An arginine stood out on one helix of the target, a bacterial enoyl-CoA hydratase, offering a positive charge amid a largely helical patch of leucines, alanines, glutamines and acidic residues.

Target sequence: MTDVLLTEWGAHDLLTLTLNRPERRNALDPELLTALAESLAADGERARVVILRGAGTEAFSAGYDLSRLTGTPADLEADRFIGEAVNALRQCPAPVIARLQGHCHGAGVELALNCDLRIASPTLRMSVPAISLGVVYRYQFVARLVQTCGIARTSDLLLAMHELDAERAYLWGLVTEVADDIEVRVEAAAQRLATSPREAVQGTKASLNLLERRAIAGEDLLQAQQLRAAAAASPERKEAVKRRQQSMSRRTKQ

Starting minibinder, 93 residues: SNEEYAKLLDKYSKDQIVSTLAQIKKVIKNESIEKLADYVAKNRDDISADELVDAVMEKIPDGIKFKGKNIKKEQLLTILIFSMIDNGIKPKN

Modelled complex:
Amino acid sequence: MTDVLLTEWGAHDLLTLTLNRPERRNALDPELLTALAESLAADGERARVVILRGAGTEAFSAGYDLSRLTGTPADLEADRFIGEAVNALRQCPAPVIARLQGHCHGAGVELALNCDLRIASPTLRMSVPAISLGVVYRYQFVARLVQTCGIARTSDLLLAMHELDAERAYLWGLVTEVADDIEVRVEAAAQRLATSPREAVQGTKASLNLLERRAIAGEDLLQAQQLRAAAAASPERKEAVKRRQQSMSRRTKQ
Amino acid sequence: SNEEYAKLLDKYSKDQIVSTLAQIKKVIKNESIEKLADYVAKNRDDISADELVDAVMEKIPDGIKFKGKNIKKEQLLTILIFSMIDNGIKPKN
């Protein structure tokens, strides 16, 4: 029970990676994000398909571990760890299927959207409430959201901060399928990909990545970074982080 | 704090920092940023992460305009770190 990421190989070089902090709703911390990135880099060439899931049934991931935030510049490291894991998901030659049960929030949504397929149970609850923490998300994540569900729905997620159920997430294109029997459906999808011609599967993923990875103009990226830096330095962000940590402390005691 | 920025920057090589500052210089096009980028490039073999932070605090005025917004000197340090992260630059260990 010491590994934050579980690795399991199955038939046809199917690799299952399990986010394994179920007592924290699989919150993403530096150790877990690093383990994920390293496993994808080490094993992605052998794998014919990767399944990414959360341990237990409560959550895929509640997002970045808020207990690790300090309100200081040290918090910038969260972006690096998240970015490296996202990069590893996209660079993995094998298709990655996210198995989404229960809670999927914040950086958990970023991971899920950077998987190739997202199969969800009806229990899915999804949200991206960064502004409540005084955070402007990574511009690449904002761009991925807009590419997935358009500006209007992205504005609802980021500014109205609504939590989506599985049906709405499907209608908005944030998940590719909703299934009552999620373990059976994910296994079937994985087996079909794992027994398909490797070069065609991997070439298709790579082609999709080329179309989705159109370069962000350098001026726009720097402008986005300026906006994020201003939010990160604001007194209101420090207060928002403090309030969230106090709320988490009360829930843990109860 | 200046110490936290120095710790973050110390994770990256001076060549990585110089290259990233050159990119920022081309986009923001500000005299103080140009002088800073040139200073760091010229002194890359000798400058520590602490001295780099000191140079920003000394050479960069608050209120550099970019796209209608003012950049504070601490924000330039944050932008530098975000740029390295967003470009996929890995720490030197």

All structures and binding effects here were computed, and however reasonable they look, none was measured.

That arginine, target R228, began in a salt bridge with D86 on binder helix 5. Binder helix 1 lay against target P73 to E77, while helix 2 and two strands met target E219 to L227. Each step mutated the best design so far. Below, residues belong to the binder unless marked as the target's.

## Step 1: Positions 66 and 81

F66→H + I81→K gave far lower predicted affinity. F66 on strand 1 had rested against target L222 and Q223, and I81 on helix 5 against target L76. The variant could not be placed reliably. Both mutations put polar groups where a leucine had been covered, a plausible cost, though their effects were not separated.

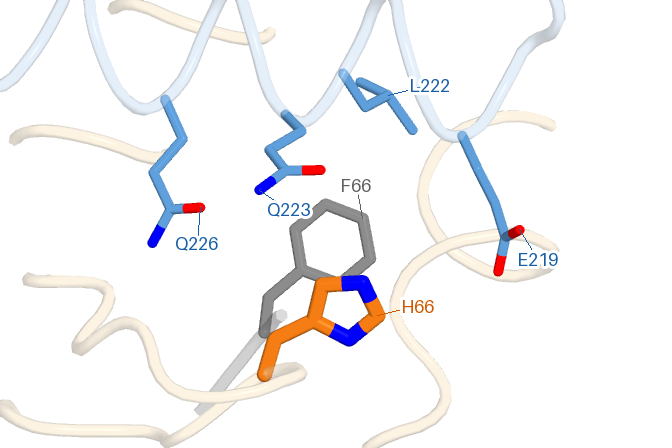
F66→H overlaid on the earlier pose near target E219, L222, Q223 and Q226, with the old side chain gray, the new one orange and target residues blue. Each close-up shows one of several predicted models, with close polar atoms joined by dashes; the discussion ignores those that don't recur across predictions.

## Step 2: Positions 82 and 85

Predicted affinity was much lower with F82→V + I85→V. From helix 5, F82 had spanned target L76, D79, Q225 and R228, while I85 met target D79 and R80. No dependable complex emerged, perhaps because valine was too short to fill these spaces.

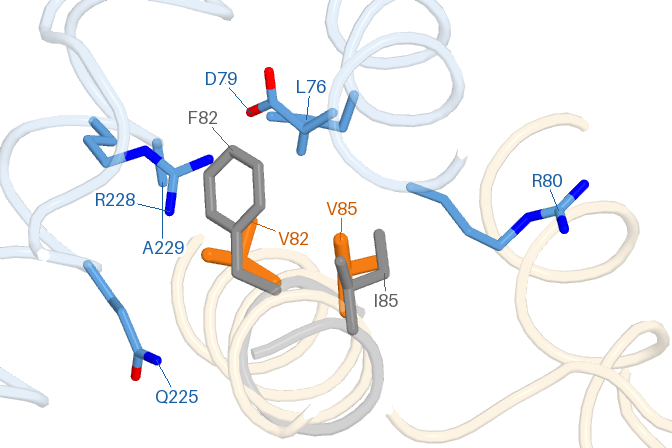
F82→V + I85→V with target L76, D79, R80, Q225, R228 and A229.

## Step 3: Positions 27 and 81

V27→I + I81→Y gave higher predicted affinity, and both were kept. On helix 2, I27 retained target E219 and L222 and, one carbon larger, also reached target G218. Y81 covered target L76 as isoleucine had. Fuller packing at either position could have explained the gain.

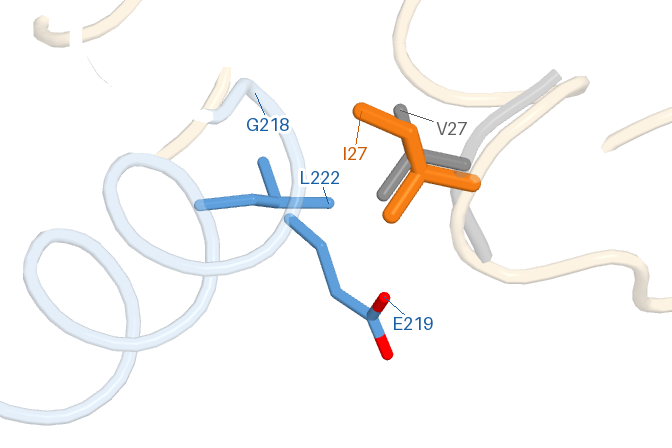
V27→I beside target G218, E219 and L222.

## Step 4: Positions 8 and 91

With L8→R + P91→Y, predicted affinity fell far lower. L8 on helix 1 had contacted target P73, L76 and E77, and loop residue P91 had leaned on target R80. The new binding geometry was uncertain. Arginine may have suited the partly nonpolar patch poorly, or losing proline may have loosened the loop.

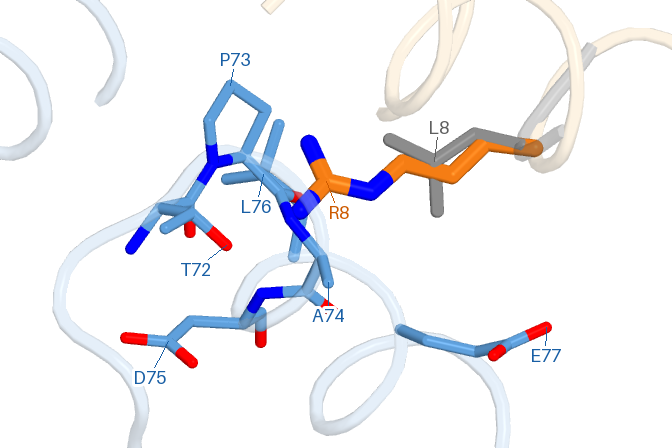
L8→R superimposed on the earlier pose beside target T72 through E77.

## Step 5: Positions 4 and 71

E4→R + I71→V left predicted affinity much lower. E4 on helix 1 had hydrogen-bonded to target T72 and touched target P73, while I71 on strand 2 met target Q226. Without a trustworthy model, the charge reversal and the shortened side chain both remained possible causes.

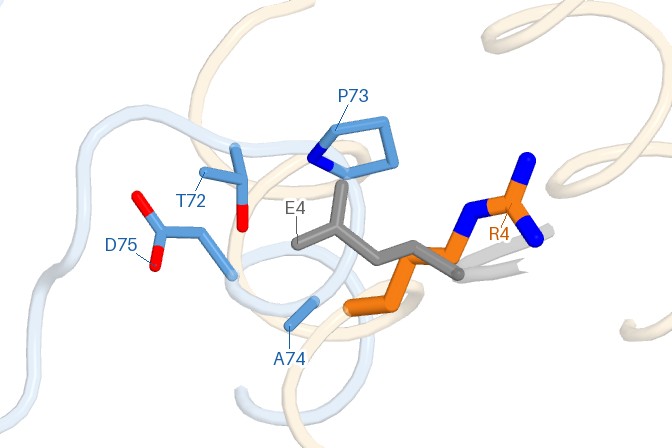
E4→R laid over the earlier pose near target T72, P73, A74 and D75.

## Step 6: Positions 8 and 81

The pair L8→F + Y81→W sharply lowered predicted affinity. Both original residues had touched target L76, so two enlarged side chains may have crowded that leucine, although no reliable structure showed this.

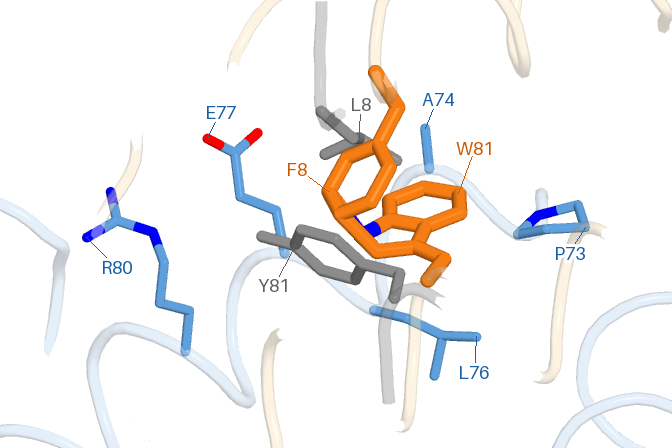
L8→F + Y81→W with target P73, A74, L76, E77 and R80.

## Step 7: Positions 4, 5, 27 and 86

Predicted affinity was far lower after E4→D + Y5→N + I27→A + D86→S. E4 and Y5 had covered target P73, and I27 target G218, E219 and L222. D86 had paired with target R228 and hydrogen-bonded to target Q225. The variant found no convincing placement, plausibly because shorter side chains withdrew from three patches at once.

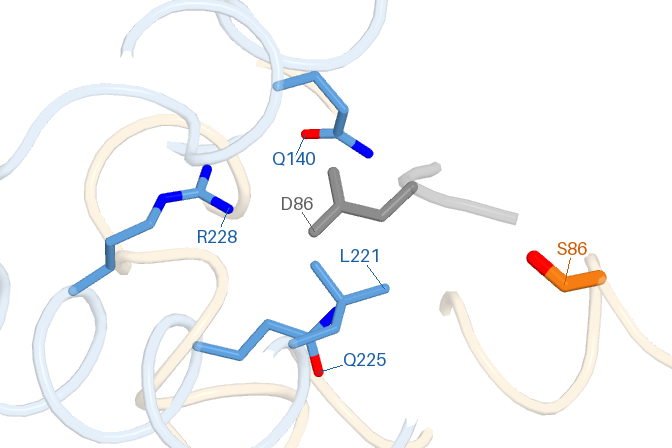
D86→S overlaid on the earlier pose with target Q140, L221, Q225 and R228.

## Step 8: Positions 8 and 11

L8→F + K11→W produced higher predicted affinity and became the best design so far. F8 exchanged target P73 for target A74, keeping its other neighbours. On the same helix, K11 had formed a salt bridge with target E77 but sat near the positive target R80. W11 lay against both, presumably easing repulsion, and K7 took over the bridge. E4 and Y5 left target P73, while Y81 gained a hydrogen bond to the target L76 backbone. Since F8 also appeared in step 6, its accompanying mutation evidently mattered.

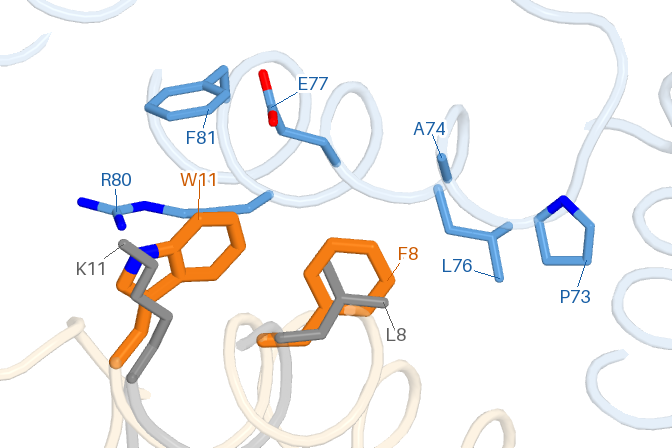
L8→F + K11→W among target P73, A74, L76, E77, R80 and F81.

## Step 9: Positions 27, 78, 90 and 93

I27→F + T78→I + K90→A + N93→Y brought much lower predicted affinity. I27 had met target E219 and L222, and T78 on helix 5 target L76 and A229. In the terminal loop, N93 had made a backbone hydrogen bond with target R80, while K90 lacked a steady partner. Excess bulk was a possible cause, but the binding mode was unresolved.

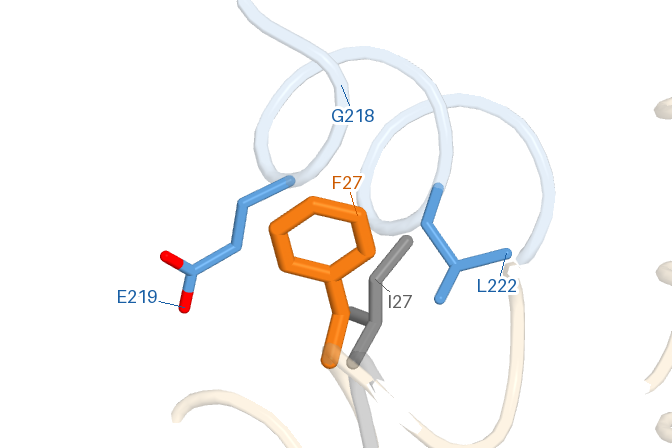
I27→F next to target G218, E219 and L222.

## Step 10: Positions 85 and 90

For I85→Q + K90→Q, predicted affinity was far lower. I85 had sat firmly against target D79 and R80, which Q85 only grazed, and Q90 merely brushed target Q91. Hydrogen bonds from Y81 to the target R80 backbone and from S83 to target Q225 disappeared. Despite its charged neighbours, position 85 seemed to need nonpolar packing.

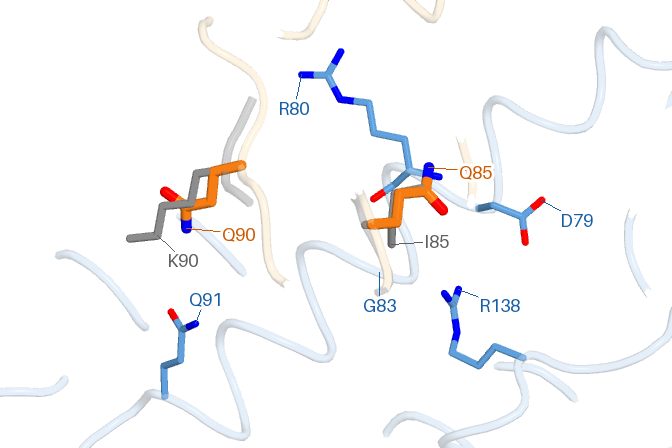
I85→Q + K90→Q with target D79, R80, G83, Q91 and R138.

## Step 11: Positions 69 and 75

K69→Y + Q75→W left predicted affinity essentially unchanged and was not adopted. On strand 2, Y69 settled onto target Q226 and L227, which lysine had only skimmed. On helix 5, W75 extended contact from target A229 to A230. These gains may have been offset as K7 lost target E77 and Y81 lost target R80.

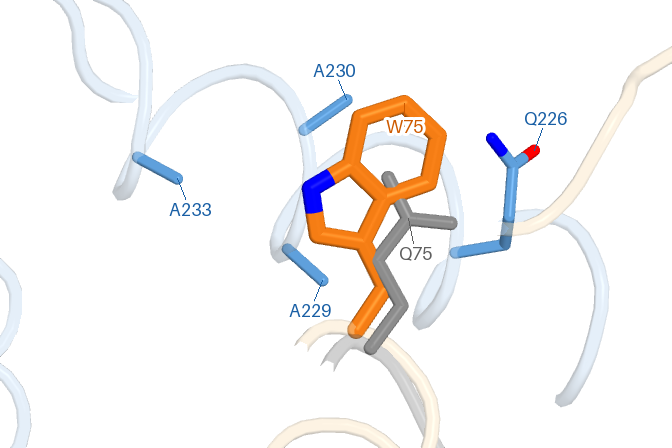
Q75→W near target Q226, A229, A230 and A233.

## Step 12: Positions 8 and 75

F8→L + Q75→W made predicted affinity much lower. L8 kept target L76 and E77 but lost target A74, while W75 covered target Q226, A229 and A230. K7 and Y81 lost the same partners as in step 11. The contacts did not explain so large a drop.

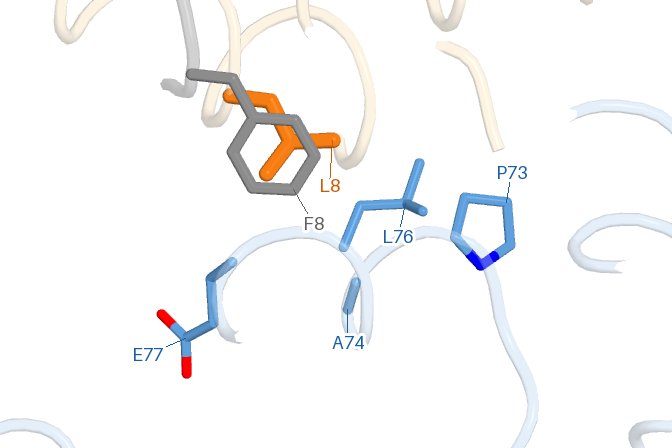
F8→L beside target P73, A74, L76 and E77.

## Step 13: Positions 11, 27, 81 and 83

Far lower predicted affinity followed W11→K + I27→Y + Y81→V + S83→F. K11 put a positive charge back near target R80, and V81 lost tyrosine's hydrogen bonds to the target backbone. Y27 added target G218, and F83 on helix 5 traded a hydrogen bond for packing against target L221, L222 and Q225. The added packing apparently could not compensate.

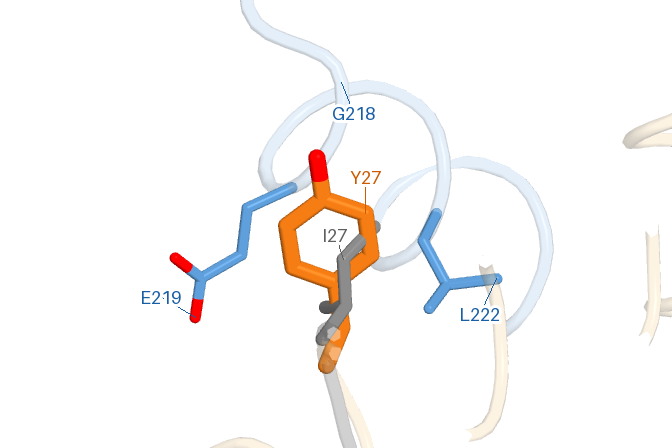
I27→Y with target G218, E219 and L222.

## Step 14: Positions 8, 69, 75 and 83

Predicted affinity was higher with F8→L + K69→Y + Q75→W + S83→G, and all four were carried forward. Y69 and W75 made the contacts seen in step 11. L8 narrowed its contact to target L76, while E4 and Y5 regained target P73 and E4 again hydrogen-bonded to target T72. G83 gave up serine's hydrogen bond to target Q225.

Only S83→G had been absent from both steps 11 and 12. Removing that side chain may have let helix 5 seat better, but glycine was never tested alone, and the combination could have been responsible.

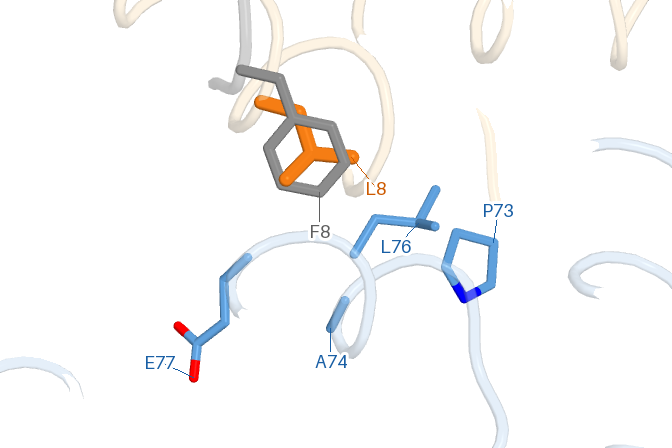
F8→L near target P73, A74, L76 and E77.

## Step 15: Positions 78 and 85

T78→Y + I85→N sent predicted affinity far lower. T78 had fitted between target L76 and A229, and I85 against target D79 and R80. No credible arrangement resulted. Tyrosine may have been too large for its gap, or asparagine too short and polar for its surface.

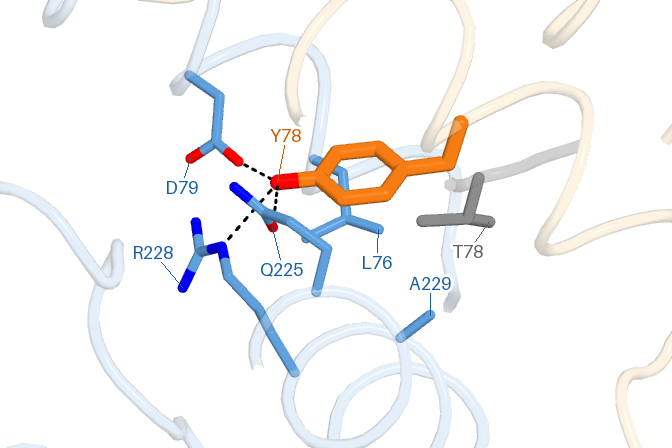
T78→Y among target L76, D79, Q225, R228 and A229.

## Step 16: Positions 67, 75, 81 and 85

After K67→S + W75→D + Y81→V + I85→V, predicted affinity was much lower. Loop residue S67 lacked lysine's salt bridge to target E219, D75 lost target A230, V81 lost target L76, and V85 lost target D79. Every replacement was smaller, and the thinner interface probably accounted for the decline.

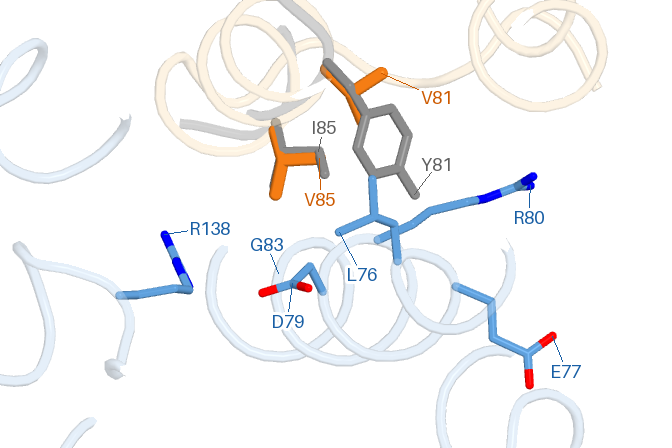
Y81→V + I85→V with target L76, E77, D79, R80, G83 and R138.

## Step 17: Positions 8 and 86

L8→Y + D86→E yielded far lower predicted affinity. Y8 hydrogen-bonded to the target A74 backbone, but the start of helix 1 let go of target T72 and P73. E86 kept salt bridges with target R138 and R228, yet its hydrogen bond moved from target Q225 to Q140. Either rearrangement may have been costly.

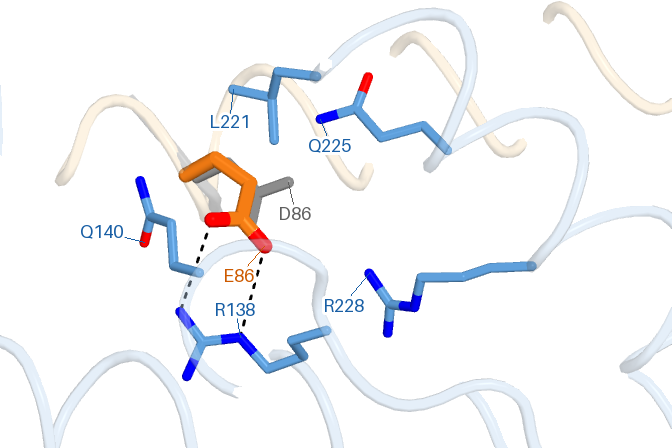
D86→E beside target R138, Q140, L221, Q225 and R228.

## The resulting design

The best design overall came from step 14, with far higher predicted affinity than the start. It carried K11→W + V27→I + K69→Y + Q75→W + I81→Y + S83→G.

Final sequence: SNEEYAKLLDWYSKDQIVSTLAQIKKIIKNESIEKLADYVAKNRDDISADELVDAVMEKIPDGIKFKGYNIKKEWLLTILYFGMIDNGIKPKN

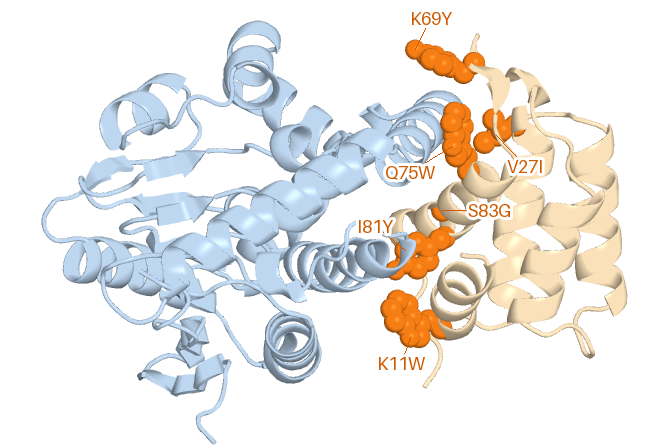
The final complex, with the target pale blue, the binder pale orange and side chains that differ from the start as orange spheres.

The predictions favored an interface built on helix 5: aromatic F82 spanning target L76 and R228, nonpolar I85 against target D79 and R80, and the short acid D86 reaching target R138, Q225 and R228. Around target L76 they favored compact T78, hydrogen-bonding Y81, and leucine or phenylalanine at position 8, depending on context. Target L222 was best covered by hydrophobic residues such as I27 and F66, with K67 pairing with target E219. Tryptophan at position 11 suited target E77 and R80, while Y69 and W75 came out ahead only alongside L8 and G83.

Because mutations always came in groups, these preferences remained inferences. The predictions disfavored designs that shrank positions 82 or 85, put polar groups at 66 or 85, placed charges at 8 or 81, replaced D86, or brought aromatic bulk to 27 or 78.